# Replacements in a minibinder against a bacterial CAP domain-containing protein

Target, a bacterial CAP domain-containing protein (possibly one domain of it): MSQVVTARGITYRKDDLMALINAKRISNGVSPLKYNQQLNQAAQQKAEDMSKNNYFSHVSPIDGTKWSNFIESSGYNYVEAGENLANGFDNPNEMVESWMDSPTHRQNIVSKGMKETGFGIALGKLDETPTVFVVQVFGRENN

Starting binder, 65 residues: MEKVLEVPRDPSKGNGIEQAIEAFDRLVRMIEAEHGRDFEIEAFLIVIEKDKITIRIEFVLRRRR

Backbone model:
């Protein structure tokens, strides 16, 4: 067992993010989202793409790749999809609170139509500033 | 599954975050070398101390078909 004299620690865990998001859905009267491996792969690839290519946006400024292209490449055949992005939060709870305070991000989180979700997390830099990139993608498949 | 990397930190080269990014990338490559590229990161922990940086990555392997 190591003894840590901590100056700075950053912890992200997709299970914790899932629990935080579903707590918000439940408190808003909406059914919890289910984990989906394809959406998780898409979100992770998006987070890594932003980290590798130094950008923070729904569309890559490098080649025009859209967030939905990552979902399509994962094989998820969606009728409806959404994406929430974050960077620069050391505290996942504060990040989720910030999303809930933003109308467009909140709309994805509490959408009754969305059924499944996945997350991406990556450490990188945004314009020389170190940051953690976080991606959540949401989806519903055609039944 | 998890993998941990500890690296020395040079405090004269700044606050350690660039060194942490390099260590994180190295740890991802170590995971790739051992398990291939069919894995997904589920969690990470980064601790920057005066003379040491610790990176821990928790991951799962994707099923192959």
């Amino acid at each position: 067992m190591s003894q840590v004299v901590t100056a700075r620690g950053i912890t992200y865990r997709k299970d914790d993010l899932m629990a935080l998001i579903n707590a918000k859905r439940i408190s808003n009267g909406v059914s919890p989202l289910k984990y989906n491996q394809q959406l998780n792969q898409a979100a992770q690839q998006k987070a890594e793409d932003m980290s590798k290519n130094n950008y923070f946006s729904h569309v890559s400024p490098i080649d025009g790749t859209k967030w939905s292209n990552f979902i399509e490449s994962s094989g998820y055949n969606y009728v409806e999809a959404g994406e929430n992005l974050a960077n620069g939060f050391d505290n996942p709870n504060e990040m989720v609170e910030s999303w809930m305070d933003s109308p467009t991000h909140r709309q994805n989180i509490v959408s009754k139509g969305m059924k499944e979700t996945g997350f991406g997390i990556a450490l990188g830099k945004l314009d020389e500033t170190p940051t953690v990139f976080v991606v959540q993608v949401f989806g519903r498949e055609n039944n | 599954m998890e993998k941990v990397l500890e690296v020395p930190r040079d405090p004269s080269k700044g606050n350690g975050i660039e060194q942490a990014i390099e260590a994180f990338d190295r740890l991802v490559r170590m995971i790739e070398a051992e398990h291939g590229r069919d894995f997904e990161i589920e969690a990470f922990l980064i601790v920057i101390e005066k003379d040491k940086i610790t990176i821990r990555i928790e991951f799962v392997l994707r099923r192959r078909r």

The binder's second strand pairs with a target strand, forming backbone hydrogen bonds from Glu42, Phe44, Ile46 and Ile48 to target Lys14, Tyr12, Ile10 and Arg8, respectively. Alongside lies a largely hydrophobic target surface that includes Ile121, Ala122, Leu123, Pro130 and Val132, covered by that binder strand and the first helix. Salt bridges join binder Glu18 to target Lys125 and binder Glu58 to target Arg13.

All structures and changes in binding here are predictions, not measurements. Each variant is made from the incumbent, the best design so far, and replacements always refer to the binder.

## Glu42Pro + Phe44Leu + Glu49Asp

Predicted effect of Glu42Pro + Phe44Leu + Glu49Asp: unfavorable for binding. The variant has no reliable placement, leaving only the old contacts as clues. Binder Glu42 pairs with the backbone of target Lys14, Phe44 rests on the hydrophobic surface, and Glu49 grazes target Val5. Proline may disrupt the pairing, and leucine may cover less surface.

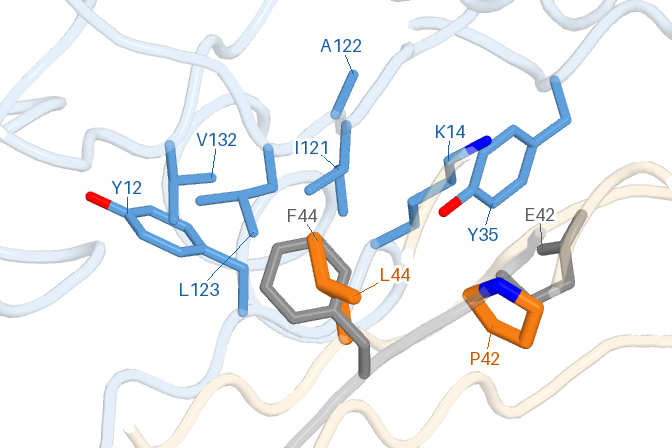
Phe44Leu and Glu42Pro near target Tyr12, Lys14, Ile121 and Val132, with old side chains gray, new ones orange and target residues blue. Dashes in these pictures mark polar contacts in a single prediction; the discussion ignores those that don't recur across predictions.

## Ala43Ser + Ile46Leu + Lys52Arg

If you make Ala43Ser + Ile46Leu + Lys52Arg, predicted binding goes down. In the incumbent, Ala43 lies against target Arg13 and Ile46 against target Leu123, while Lys52, in the third strand, has no lasting contact. The new arrangement is uncertain, but losing the strand-favoring, beta-branched isoleucine may contribute.

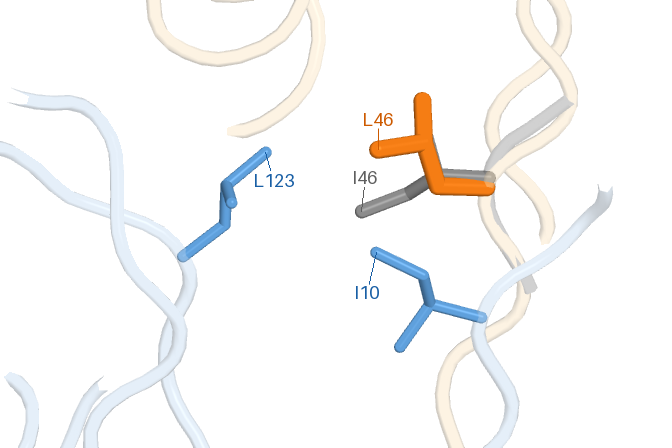
Ile46Leu beside target Ile10 and Leu123.

## Leu45Arg + Glu58Val + Arg62Glu

What Leu45Arg + Glu58Val + Arg62Glu does is reduce predicted binding. Beforehand, binder Leu45 touches target Thr11, Glu58 pairs with target Arg13, and Arg62 brushes target Gln41. The variant cannot be placed with confidence. Valine cannot keep the salt bridge, however, and the new Arg45 might repel target Arg13.

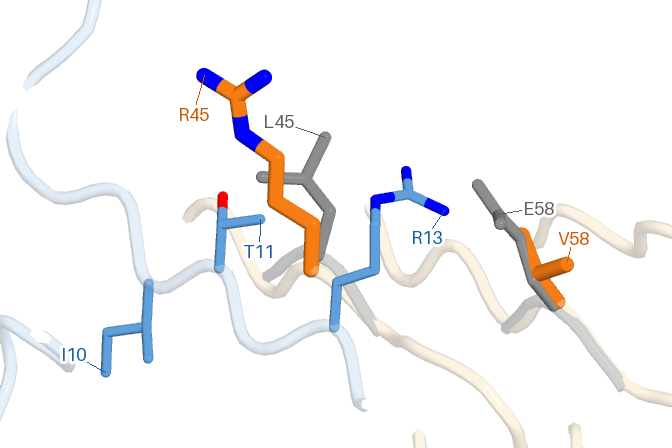
Leu45Arg and Glu58Val laid onto the earlier design's pose, near target Ile10, Thr11 and Arg13.

## Ile17Met

The Ile17Met variant looks like a large improvement in predicted binding. In the first helix, Ile17 rests only on target Pro130. Methionine keeps that contact and also reaches target Arg8 and Ile10, while binder Ile46 gains packing against Ile10 too. The longer, flexible side chain probably fills space between the helix and the target strand. This variant becomes the incumbent.

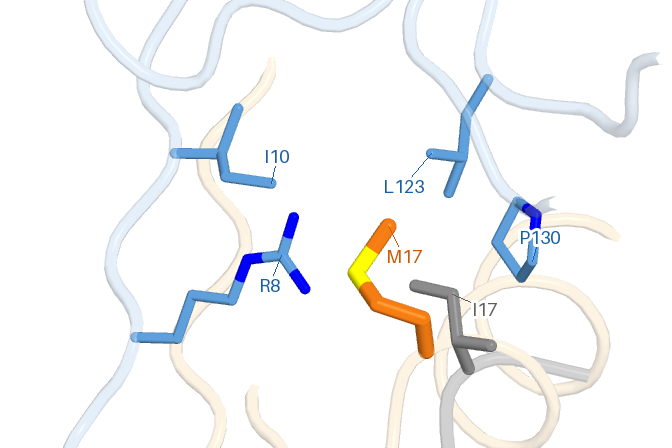
Ile17Met among target Arg8, Ile10, Leu123 and Pro130.

## Glu42Ile

Modelled binding after Glu42Ile moves downward relative to the incumbent. The backbone bond to target Lys14 survives, and binder Glu40 gains a salt bridge to that lysine. However, binder Ile41, Phe44 and Ile46 lose their packing on target Ile121, Ala122 and Ile10, respectively. A hydrophobic side chain at this polar spot seems to change how the whole strand sits.

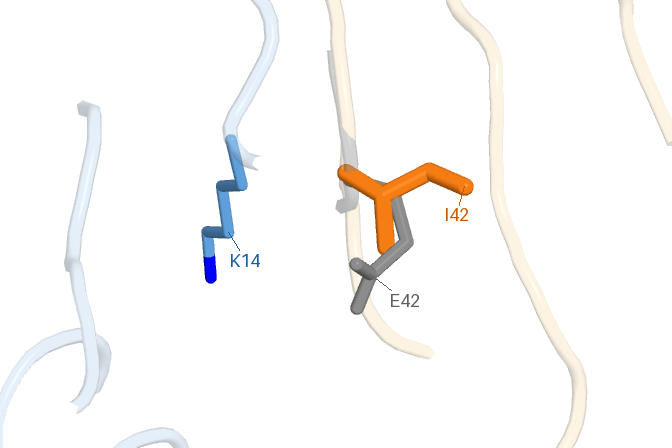
Glu42Ile beside target Lys14.

## Asn15Gln + Phe24Trp + Glu58Asp

The computed outcome of Asn15Gln + Phe24Trp + Glu58Asp is a large loss of binding. Loop position 15 gives up a faint contact with target Arg8. In the helix, Trp24 keeps target Leu123 and adds Ala122, while binder Asp58 retains the bridge to target Arg13. Binder Phe44, Leu45 and Ile46 lose packing on target Ala122, Thr11 and Ile10. The bulky tryptophan may crowd the strand, though its role is not isolated.

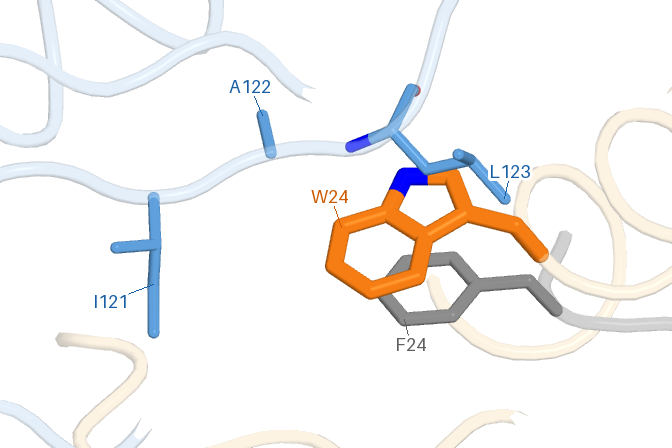
Phe24Trp beside target Ile121, Ala122 and Leu123.

## Phe44Val + Leu45Val + Ile46Tyr

Predicted effect of Phe44Val + Leu45Val + Ile46Tyr: strongly unfavorable for binding. The Phe44 ring spans target Tyr12, Ile121, Ala122 and Val132, whereas valine reaches only Ile121. Backbone pairing holds, Val45 still touches target Thr11, and Tyr46 adds target Val132.

Elsewhere, binder Phe24 gains target Ala122 and Val47 gains target Gly9, but Met17 loses target Arg8 and Ile10, and Ile21 loses target Lys125. Moving the aromatic bulk along the strand may unseat the helix.

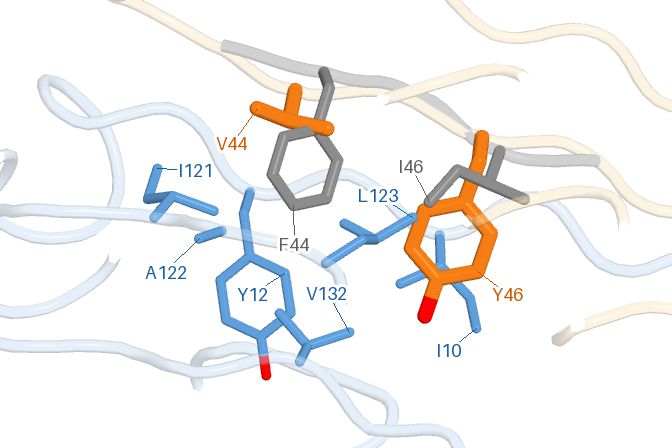
Phe44Val and Ile46Tyr near target Ile10, Tyr12, Ile121, Leu123 and Val132.

## Glu42Asp + Phe44Leu + Ile46Leu

If you make Glu42Asp + Phe44Leu + Ile46Leu, expected binding drops sharply. All three positions keep their backbone bonds, but Leu44 packs only against target Ile121, Leu46 loses target Leu123, and binder Ile41 loses target Ile121. These replacements are chemically conservative, which suggests that side-chain shape matters even when the strands remain paired.

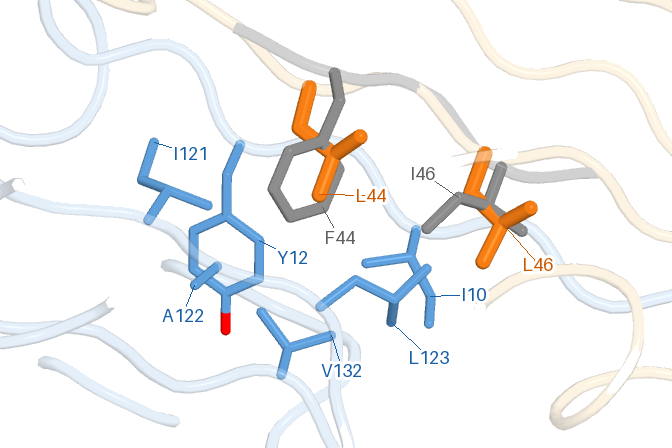
Phe44Leu and Ile46Leu near target Ile10, Tyr12, Ile121, Leu123 and Val132.

## Glu40Gln

What Glu40Gln does, basically, is leave predicted binding as it was. In the incumbent, Glu40 of the second strand only grazes target Gln41. Glutamine rests against target Gln44, and binder Glu42 gains a salt bridge to target Lys14 and a hydrogen bond to target Asn40. These bring no clear benefit, perhaps because polar contacts compete with water. The incumbent stays.

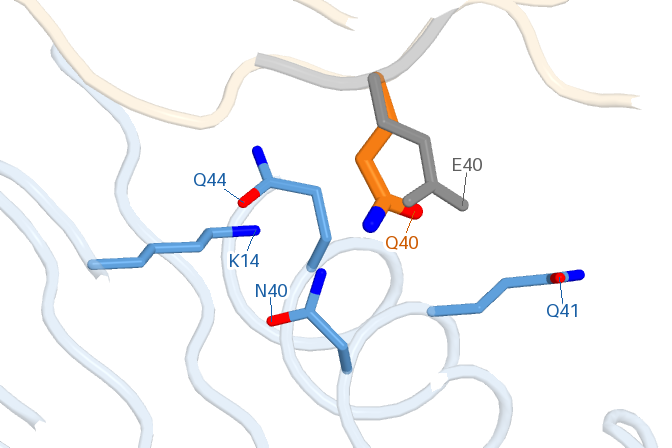
Glu40Gln near target Lys14, Asn40, Gln41 and Gln44.

## Glu42Leu

Modelled binding after Glu42Leu moves far below the incumbent's. As with isoleucine, the backbone bond to target Lys14 remains while binder Ile41, Phe44 and Ile46 lose packing on target Ile121, Ala122 and Ile10. Both results suggest that a hydrophobic residue is ill suited beside this lysine. The contacts do not explain why leucine costs more.

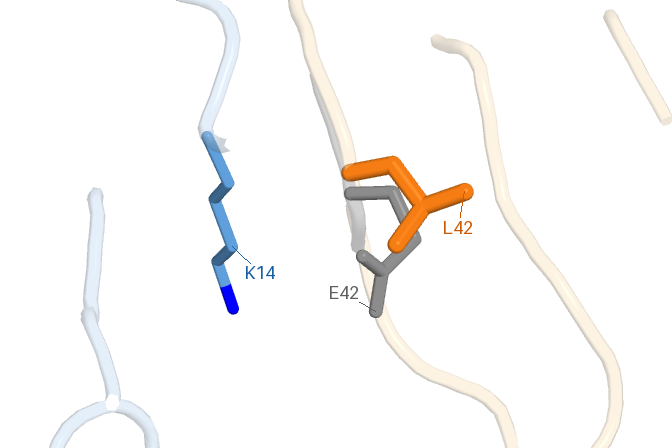
Glu42Leu beside target Lys14.

## Glu40Gln + Val47Gln + Lys50Glu

The computed outcome of Glu40Gln + Val47Gln + Lys50Glu is an improvement in binding. Binder Gln40 lies against target Gln41 and Gln44, and Glu42 again engages target Lys14 and Asn40. Gln47 skims target Ala7, Arg8 and Gly9 as valine did, loop residue Glu50 now brushes target Gln3 and Val5, and Leu45 loses target Thr11.

Since Glu40Gln alone is neutral, the gain appears to need at least one of the other replacements, though their faint contacts do not show why. All three pass into the new incumbent.

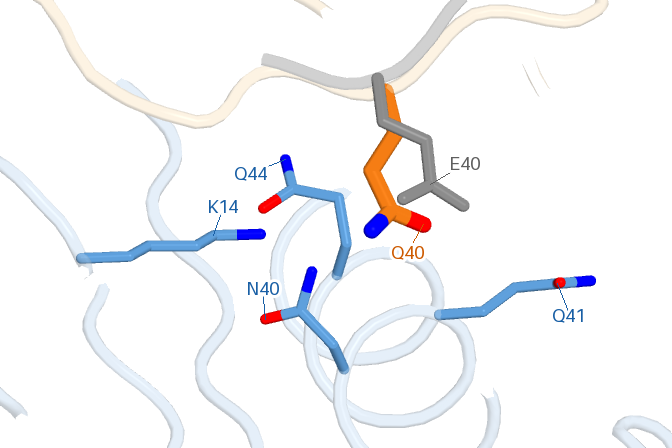
Glu40Gln with target Lys14, Asn40, Gln41 and Gln44.

## Ala43Ile

The Ala43Ile variant looks like a large step backward in predicted binding. Binder Ala43 sits against target Arg13, between two residues that pair with the target backbone. No dependable complex emerges for isoleucine, which may be too bulky for this space.

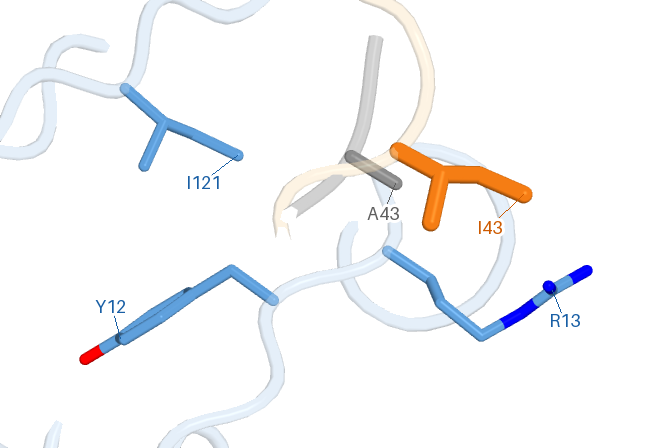
Ala43Ile near target Tyr12, Arg13 and Ile121.

## Arg9Thr + Pro11Gln + Ile21Tyr

Predicted effect of Arg9Thr + Pro11Gln + Ile21Tyr: favorable for binding. In the old loop, Arg9 only grazes target Thr6 and Pro11 has no stable contact. Now Thr9 and Gln11 both rest on target Val5, and Gln11 hydrogen-bonds to its backbone. In the helix, Tyr21 covers target Leu123, Gly124, Lys125 and Pro130 as isoleucine did, while binder Ile46 loses packing on target Ile10.

The gain may come from the loop's new hold near the target's N-terminus, from the broader ring, or from both. This variant becomes the incumbent.

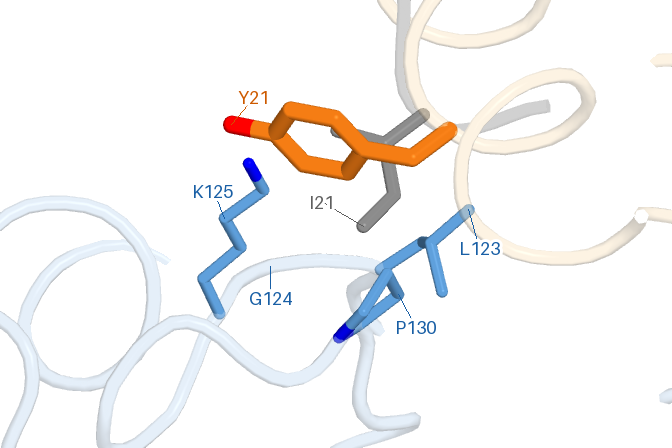
Ile21Tyr beside target Leu123, Gly124, Lys125 and Pro130.

## Gln40Glu + Ile48Leu + Glu58Gly

If you make Gln40Glu + Ile48Leu + Glu58Gly, predicted binding falls steeply. Leu48 preserves the backbone bond and packing with target Arg8. Glu40 keeps target Gln41 but loses target Gln44, Gly58 gives up the bridge to target Arg13, and binder Gln11 no longer packs against target Val5. The missing charge pair and glycine's flexibility within a strand are plausible causes, though neither is isolated.

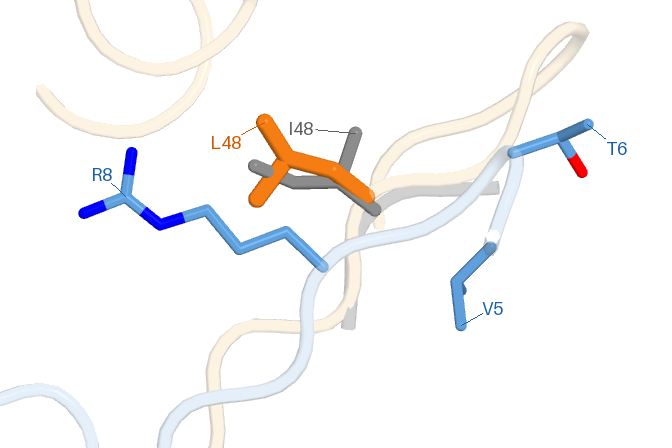
Ile48Leu near target Val5, Thr6 and Arg8.

## Met17Phe + Glu18Asp + Phe44Tyr

What Met17Phe + Glu18Asp + Phe44Tyr does is greatly reduce expected binding. The new contacts are unknown because the binder's placement is uncertain. A rigid ring may not fit where Met17 reaches target Arg8, Ile10 and Pro130. Aspartate may be too short for Glu18's bridge to target Lys125, and Tyr44 would bring a hydroxyl onto a hydrophobic surface.

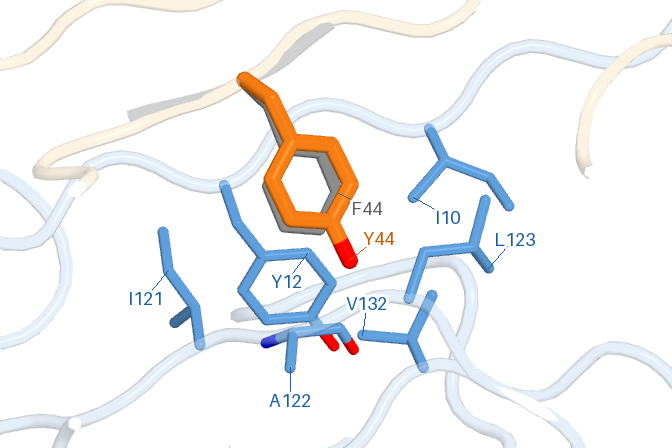
Phe44Tyr laid onto the earlier design's pose, near target Tyr12, Ile121, Ala122 and Val132.

## Ile46Val

The Ile46Val variant looks like a wash for predicted binding. Valine keeps the backbone bond to target Ile10 but no longer reaches target Leu123. That contact seems dispensable here, perhaps because valine preserves the beta-branching that suits a strand. The incumbent keeps Ile46.

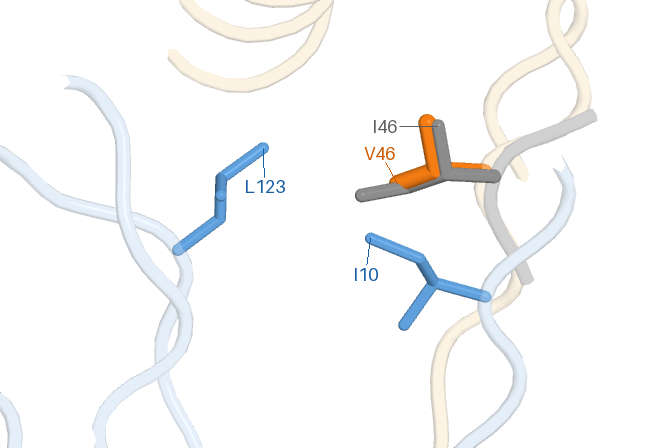
Ile46Val beside target Ile10 and Leu123.

## Lys13Thr + Phe24Leu + Phe44Gln

Modelled binding after Lys13Thr + Phe24Leu + Phe44Gln moves sharply downward. In the incumbent, loop residue Lys13 hardly meets target Gln3, whereas Phe24 covers target Leu123 and Phe44 the adjoining surface. The variant yields no trustworthy structure of the complex, but removing both rings, one for a polar amide, probably strips away much of the hydrophobic contact.

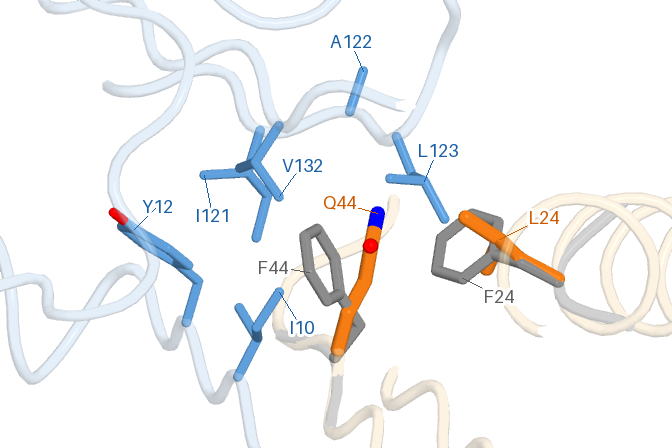
Phe44Gln and Phe24Leu laid onto the earlier design's pose, near target Tyr12, Ile121, Leu123 and Val132.

## Phe44Pro

The computed outcome of Phe44Pro is a large loss of binding. The variant has no reliable placement. Proline lacks both the aromatic ring that covers target Tyr12, Ile121, Ala122 and Val132 and the amide hydrogen used in strand pairing, so packing and backbone bonding probably suffer together.

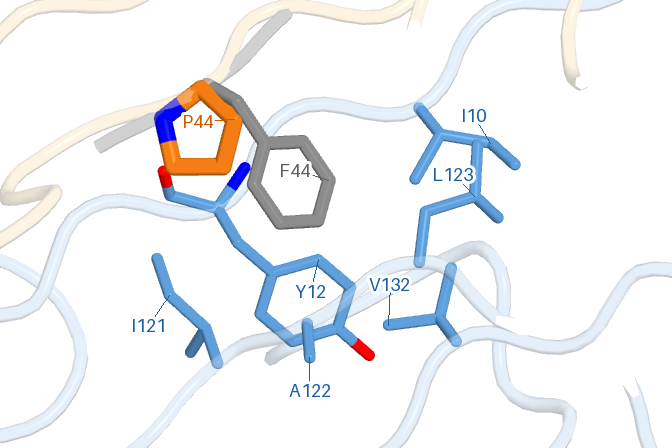
Phe44Pro laid onto the earlier design's pose, near target Tyr12, Ile121, Ala122 and Val132.

## The resulting design

The best design carries Ile17Met, Glu40Gln + Val47Gln + Lys50Glu, and Arg9Thr + Pro11Gln + Ile21Tyr. It is predicted to bind far better than the start, with a confidently modelled interface.

Sequence: MEKVLEVPTDQSKGNGMEQAYEAFDRLVRMIEAEHGRDFQIEAFLIQIEEDKITIRIEFVLRRRR

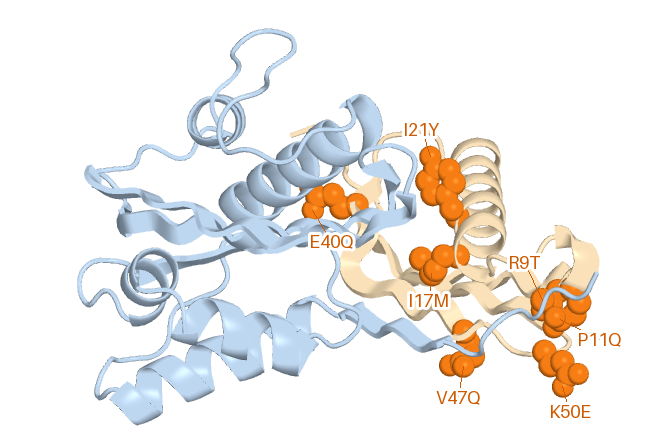
The whole final complex, with the target pale blue, the binder pale orange and side chains that differ from the start as orange spheres.

## What this target wants from a binder

The predictions favor a binder strand paired with target Arg8 through Lys14, carrying glutamate at 42, a small alanine at 43 and phenylalanine at 44. Position 46 accepts isoleucine or valine. Every variant that replaces Phe44 fares worse, although only proline is tested alone.

In the binder's helix, flexible, hydrophobic Met17 gives the clearest single gain. Evidence from combined replacements also supports Tyr21 and Phe24 over target Leu123, Thr9 and Gln11 against target Val5, and Gln40 together with Gln47 and Glu50. It likewise favors keeping Glu18 and Glu58 opposite target Lys125 and Arg13.

The predictions disfavor proline in the pairing strand, isoleucine or leucine at 42, added bulk at 43, and combinations that remove the charge at 58. Intact backbone pairing is not enough, since several variants keep it and still lose predicted binding as their side-chain packing thins.